Q: How does an antibody grip a surface crowded with acidic and basic side chains, with only small nonpolar patches between them? The site is on a TfoX N-terminal domain-containing protein from the Terrabacteria group.

The target sequence is: MFGGIALKLNNRVFACLFKGQLVLKLSKERVDQLVAAHEGENFDPGMGRVMREWVAVDPGTPDEWQALMQEARSFVGALYA

The starting antibody Fv is: VH: QVQLVQSGAEVKKPGSSVKVSCKASGGSFRYSIFSWVRQAPGQGLEWMGWISPFNGRTNYAQKFQGRVIITADESSNTAYMELNSLKSEDTAVYYCAKNFVTSSDDDYGDDPEYSTIWGQGTMVTVSS VL: DIVLTQTPLSLPVSLGDQASISCRSSQSLLSSNGNSYLHWYLQKPGQSPKLLIYKGSNRASGVPDRFSGSGSGTDFTLKISRVEAEDLGVYFCSQYLKGVPVTFGAGTKLELK

Structure prediction before any mutation:
Amino acid sequence: MFGGIALKLNNRVFACLFKGQLVLKLSKERVDQLVAAHEGENFDPGMGRVMREWVAVDPGTPDEWQALMQEARSFVGALYA
Amino acid sequence: QVQLVQSGAEVKKPGSSVKVSCKASGGSFRYSIFSWVRQAPGQGLEWMGWISPFNGRTNYAQKFQGRVIITADESSNTAYMELNSLKSEDTAVYYCAKNFVTSSDDDYGDDPEYSTIWGQGTMVTVSS
Amino acid sequence: DIVLTQTPLSLPVSLGDQASISCRSSQSLLSSNGNSYLHWYLQKPGQSPKLLIYKGSNRASGVPDRFSGSGSGTDFTLKISRVEAEDLGVYFCSQYLKGVPVTFGAGTKLELK
Repeated sequence: MFGGIALKLNNRVFACLFKGQLVLKLSKERVDQLVAAHEGENFDPGMGRVMREWVAVDPGTPDEWQALMQEARSFVGALYA
Repeated sequence: QVQLVQSGAEVKKPGSSVKVSCKASGGSFRYSIFSWVRQAPGQGLEWMGWISPFNGRTNYAQKFQGRVIITADESSNTAYMELNSLKSEDTAVYYCAKNFVTSSDDDYGDDPEYSTIWGQGTMVTVSS
Repeated sequence: DIVLTQTPLSLPVSLGDQASISCRSSQSLLSSNGNSYLHWYLQKPGQSPKLLIYKGSNRASGVPDRFSGSGSGTDFTLKISRVEAEDLGVYFCSQYLKGVPVTFGAGTKLELK
């Protein structure tokens, strides 16, 4: 499912690279907002359906990706605290 | 039901500023995108910029960079657009628009539905 | 900026006619997942625009099925299978490709002959 590099917090993936995109775990509301802004797309792991708490983002500046990865790390951390 | 209500028409002198409000009801204010688009009389639509209330992040069209300020106030569910150093060519109807995706409780499913709702528009006239 | 060229600029019709409006983009509007970030709006006289079609071919909620969108990348078409009186007005295409300013076509006025 998540081929290649994955980042984990407490053994739970919060970010990975998938087919040249950064895939991030965030709340459904935040994913929806990024999609509404055309700054990300719903993540489809290849089955023709989407995972609502995951967003796929095209390459951007390192600062943009770092900010999104930090947001995802915080979200996953709060889920399992 | 999502609804956007804008402030009333304004008449301004060149060199002054205008601040238009856009009060939203229905749906999430925080997790939506608010855009500002204007339409000069008899002309097409021109995008000015947008704001994410979640984190206050804005994007401005280059033409308006330095003259436009877009803000959002979560306590009143109101977005604002301020345009400074007005000129006669700024005479237009100014629209706010809300971009959002209809949420689902399903964790895995079909693509969510995309929606855009526009305010009624605010006429701003710039004349001597 | 991405230029959207609409044709025709004016489209006279009789009620019940099929209508077809073209929007051509100066560069591709495809995302990496195959979505085309082109939307269609209708603006009736004295009203704000209303969304008809999003991402090239998806009807917005409440839009009658006589409206359909097609195309991908650079060439897009909006069709109305049978024009009704409430369909009259100006149709705009718009692009929302990430990292570029949002732009609109000049509009196509659908009007009675």

A: It has to suit both kinds of chemistry. Every structure and binding outcome here is computed rather than measured. Binder residues carry HC or LC, for heavy or light chain, and unprefixed residues are the target's. Numbering is sequential along each chain. Each candidate is built on and compared with the incumbent, the best design so far.

Q: HC F100 only grazes A36. How would you describe the impact of HC F100->L on binding?

A: Strongly negative, the prediction says, so the starting design stays. No reliable pose emerges. Such a slight contact cannot explain that, though the ring may support the CDR-H3 loop.

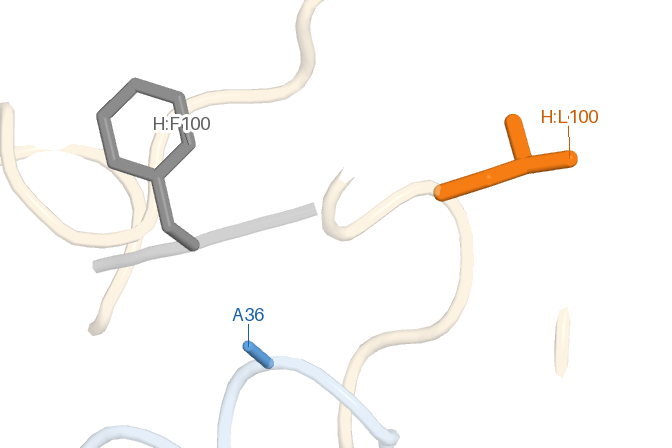
HC F100->L overlaid on the incumbent's pose near A36, with the old side chain gray, the new one orange and the target blue. Dashes in these pictures mark polar contacts in a single prediction; the text counts only contacts that most of the models share.

Q: HC F54 rests against R30 and E71, while HC N55 brushes R30. Which way do HC F54->Y and HC N55->I together shift affinity?

A: Downward; predicted affinity drops. The tyrosine retains only R30, the isoleucine still brushes it, and two backbone hydrogen bonds from CDR-H1 to Q33 disappear. Neither edit can be blamed alone.

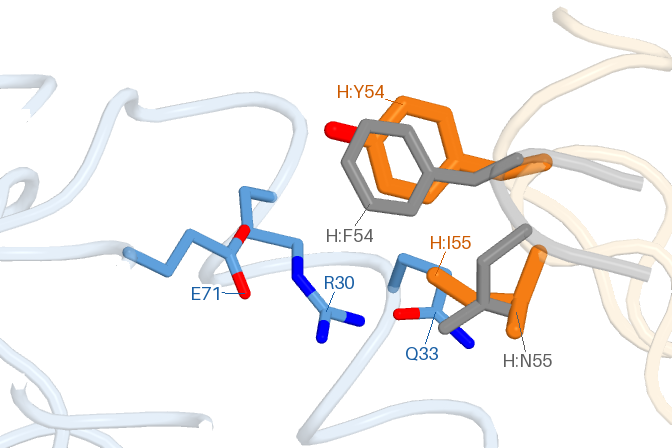
HC F54->Y and HC N55->I with R30, Q33 and E71.

Q: HC D106 scarcely reaches K28 and R52. Does HC D106->M reduce affinity?

A: Yes, modelled affinity falls sharply. The candidate has no dependable pose. Perhaps the aspartate's charge or its influence on loop shape matters more than its direct contacts.

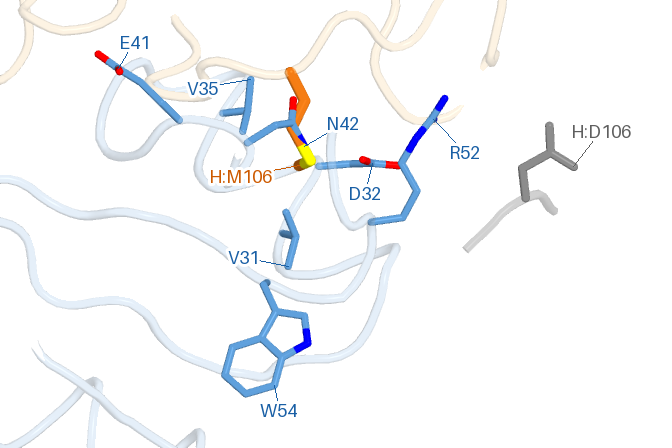
HC D106->M overlaid on the incumbent's pose, with D32, N42, R52 and nearby residues.

Q: HC D107 forms a salt bridge with K28 and a backbone-to-backbone hydrogen bond with R52. Give me a call on HC D107->E: keep, cut, or indifferent?

A: Keep; predicted binding improves, and this becomes the incumbent. The backbone bond survives, but the salt bridge goes and the longer acid approaches the like-charged E53. These contacts do not explain the gain.

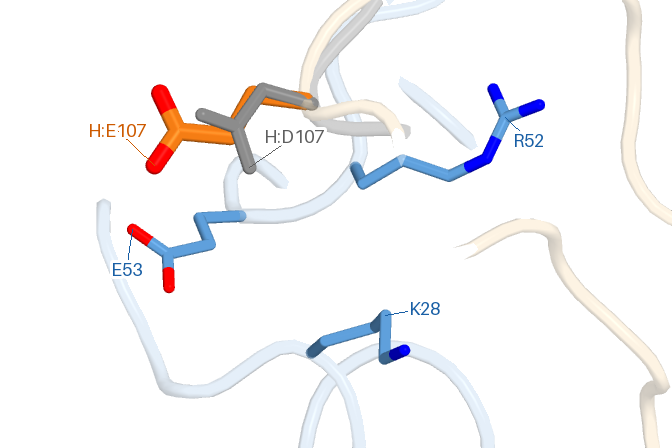
HC D107->E with K28, R52 and E53.

Q: HC I33 now lies against A36 and A37. What is the impact of HC I33->V?

A: Negligible in the prediction, so isoleucine stays. Valine covers both alanines too, suggesting that either branched side chain suits this small nonpolar patch.

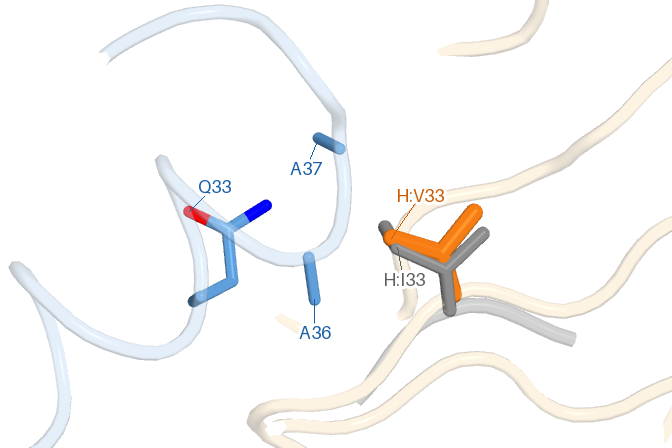
HC I33->V with Q33, A36 and A37.

Q: HC N99 skims A36, and LC S31 currently skims E41 and D58. Where does affinity move with HC N99->D plus LC S31->K?

A: In neither direction; computed affinity is about unchanged, and neither edit is kept. The aspartate still skims A36, while the lysine forms a salt bridge with D58. The cost of taking charges out of water may offset that pairing.

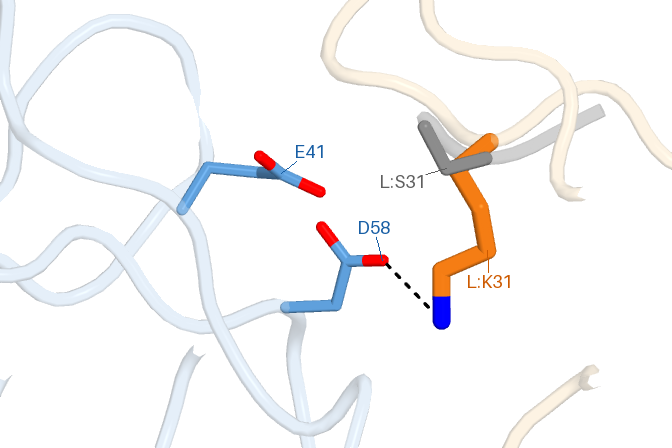
LC S31->K with E41 and D58.

Q: HC F54 leans on R30, and LC Y96 on H38. Does combining HC F54->Y with LC Y96->W reduce affinity?

A: No, predicted affinity increases, and both edits enter the incumbent. The new tyrosine keeps R30 and hydrogen-bonds to E71, while the larger tryptophan spans A37 and H38. Either could contribute, and this candidate cannot separate them.

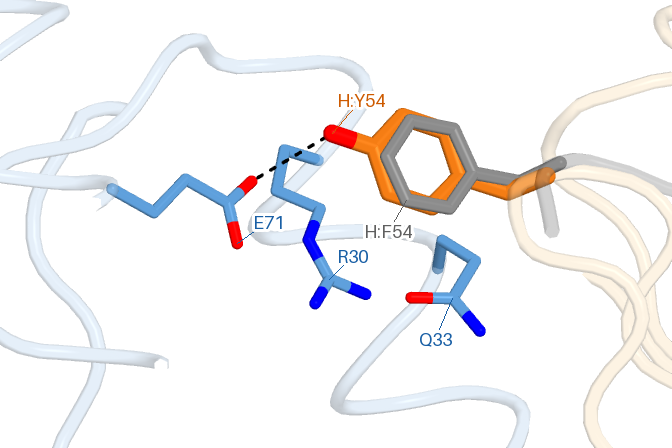
HC F54->Y with R30, Q33 and E71.

Q: HC Y31 contacts E29, R30 and Q33. HC E107 bonds to the R52 backbone and sits near E53. Keep, cut, or indifferent on HC Y31->Q with HC E107->M?

A: Indifferent; modelled binding is flat, and the incumbent stands. Methionine preserves the backbone bond and settles against E53, but glutamine reaches only E29. Relief from repulsion may balance the lost packing.

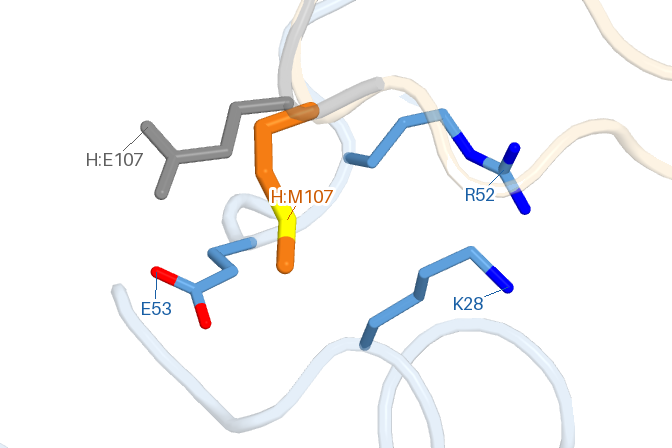
HC E107->M with K28, R52 and E53.

Q: HC G109 makes a backbone-to-backbone hydrogen bond with V50. How would you describe the effect of HC G109->F?

A: Positive, by prediction, making this the new incumbent. The bond remains, and the ring lies against N42, V50, M51 and R52. It probably buries loop surface that glycine leaves uncovered.

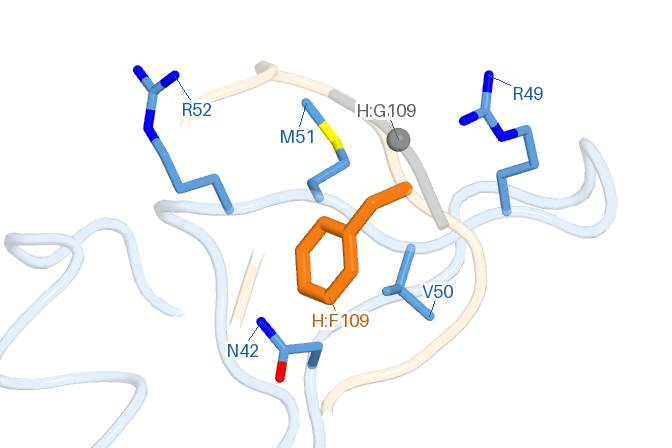
HC G109->F with N42, R49, V50, M51 and R52.

Q: In this incumbent, LC S31 hydrogen-bonds to E41. Which way does LC S31->D shift affinity?

A: Steeply downward, as computed. No trustworthy pose shows the new contacts, but an acid placed near E41 and D58 is probably repelled. That fits the earlier tolerance of lysine here.

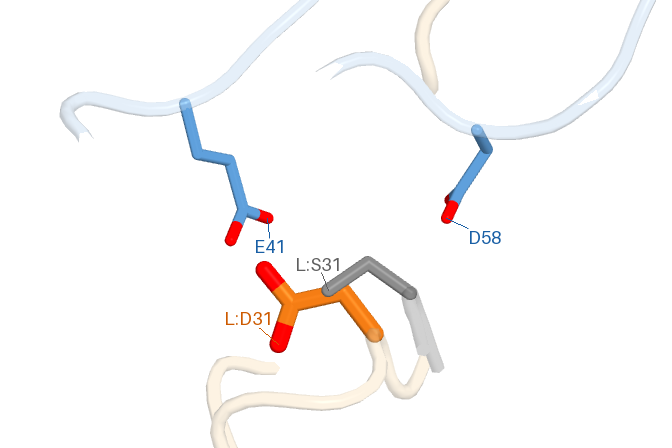
LC S31->D overlaid on the incumbent's pose near E41 and D58.

Q: HC Y108 contacts M47 and M51, with a backbone hydrogen bond to R49. LC Y37 touches H38 and E41, hydrogen-bonding to the latter. Do HC Y108->N and LC Y37->F together reduce affinity?

A: No, predicted affinity holds steady, and neither is adopted. Asparagine makes no lasting contact, and phenylalanine keeps the packing without the hydrogen bond. New contacts elsewhere, including a salt bridge from HC D110 to K28, may compensate.

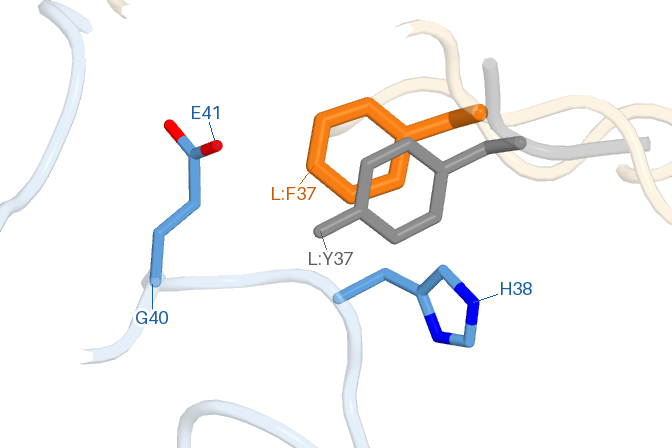
LC Y37->F with H38, G40 and E41.

Q: LC W96 covers A37 and H38. What is your call on the reversal, LC W96->Y?

A: Cut; predicted binding worsens. Tyrosine reaches only H38, and some neighboring light-chain contacts go too. This single edit shows that tryptophan contributes in its own right, probably through its broader ring.

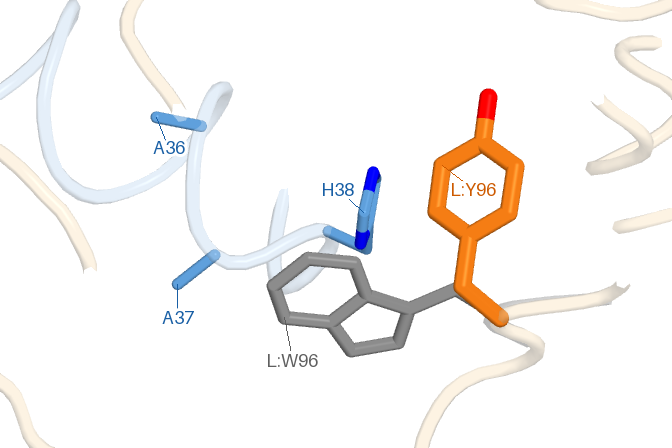
LC W96->Y with A36, A37 and H38.

Q: HC S103 hydrogen-bonds to K28 and D32, while HC D106 just grazes R52. What impact do HC S103->R and HC D106->L have together?

A: A negative one is expected, so both are dropped. Arginine pairs with D32 and bonds to N42 but gives up K28, and leucine finds no stable partner. The backbone bonds from HC D105 and HC E107 to R52 vanish, suggesting a disturbed loop. Replacing HC D106 again accompanies a decline, though its share is unclear.

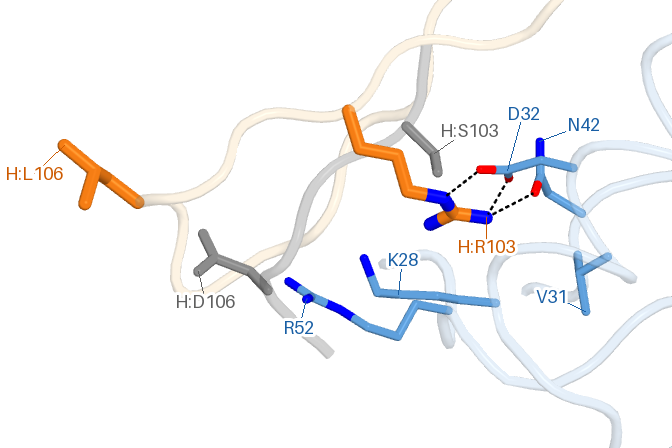
HC S103->R and HC D106->L with K28, D32, N42 and R52.

Q: LC N35 touches E41 and hydrogen-bonds to it. In which direction does LC N35->R move affinity?

A: Neither; modelled affinity is about the same, so asparagine remains. Arginine forms a salt bridge with E41, but LC S31 loses its bond there and HC F109 loses some packing. The exchange seems roughly even.

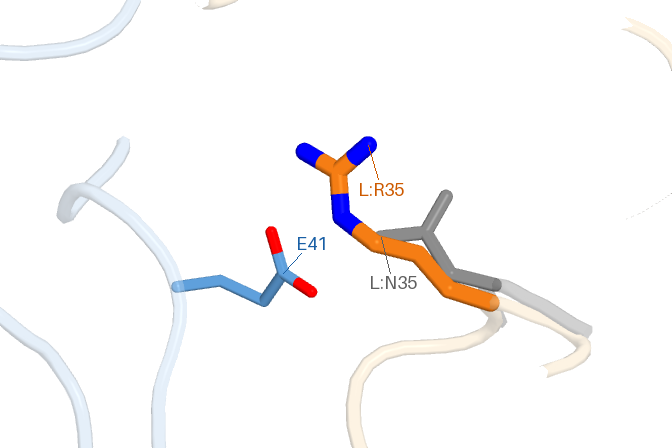
LC N35->R with E41.

Q: HC Y54 rests on R30 and bonds to E71. LC K98 touches E39, bonds to the D58 backbone and forms a salt bridge with E64. Does HC Y54->W with LC K98->T reduce affinity?

A: Yes, computed affinity decreases. Tryptophan keeps R30 without the E71 bond. Threonine keeps E39 and bonds to the H38 backbone, but loses D58 and E64. Lost polar contacts at either position could be responsible.

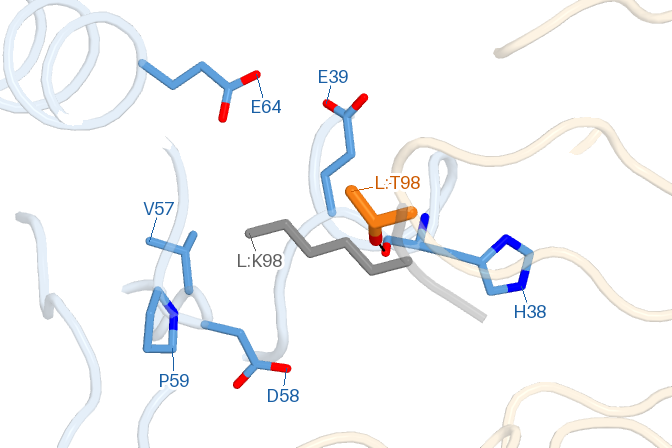
LC K98->T with H38, E39, D58 and E64.

Q: HC F109 lies against N42, V50, M51 and R52, and bonds to the V50 backbone. Keep, cut, or indifferent on HC F109->Y?

A: Cut; binding is predicted to worsen. Tyrosine keeps V50 and R52 and hydrogen-bonds to N42, but loses the packing against N42 and M51. The hydroxyl may draw the ring out of a better fit.

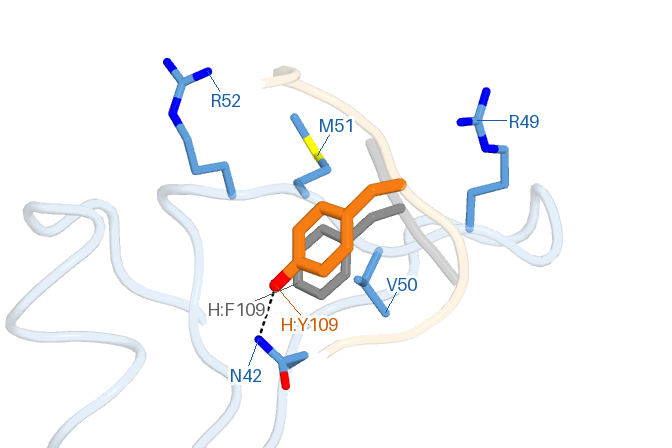
HC F109->Y with N42, R49, V50, M51 and R52.

Q: Which design comes out best overall?

A: The incumbent carrying HC F54->Y, HC D107->E, HC G109->F and LC Y96->W. Its predicted binding is far better than the starting design's, and its interface is modelled with confidence.

Its sequence is: VH: QVQLVQSGAEVKKPGSSVKVSCKASGGSFRYSIFSWVRQAPGQGLEWMGWISPYNGRTNYAQKFQGRVIITADESSNTAYMELNSLKSEDTAVYYCAKNFVTSSDDEYFDDPEYSTIWGQGTMVTVSS VL: DIVLTQTPLSLPVSLGDQASISCRSSQSLLSSNGNSYLHWYLQKPGQSPKLLIYKGSNRASGVPDRFSGSGSGTDFTLKISRVEAEDLGVYFCSQWLKGVPVTFGAGTKLELK

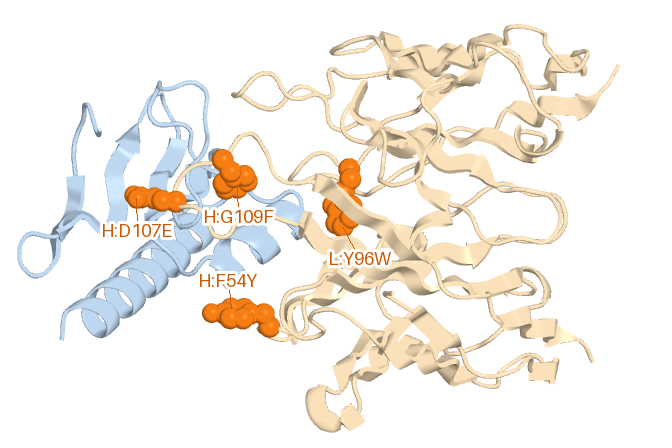
The whole final complex, with the target pale blue, the binder pale orange and the edited side chains as orange spheres.

Q: What does this target want from a binder?

A: The predictions favor aromatic packing at two places: phenylalanine at HC 109 against N42 and V50 through R52, and tryptophan at LC 96 over A37 and H38. They prefer glutamate to aspartate at HC 107, for unclear reasons. Tyrosine at HC 54 can bond to E71, though its separate benefit is unproven, and either isoleucine or valine serves at HC 33.

They also favor preserving CDR-H3's backbone bonds to V50 and R52, along with HC F100 and HC D106, which matter despite hardly meeting the target. Around E41, neutral hydrogen-bond donors suffice, and candidates adding positive charge show no net gain. The predictions argue against an acid at LC 31, a hydroxyl on the HC 109 ring, and assuming that another salt bridge means tighter binding.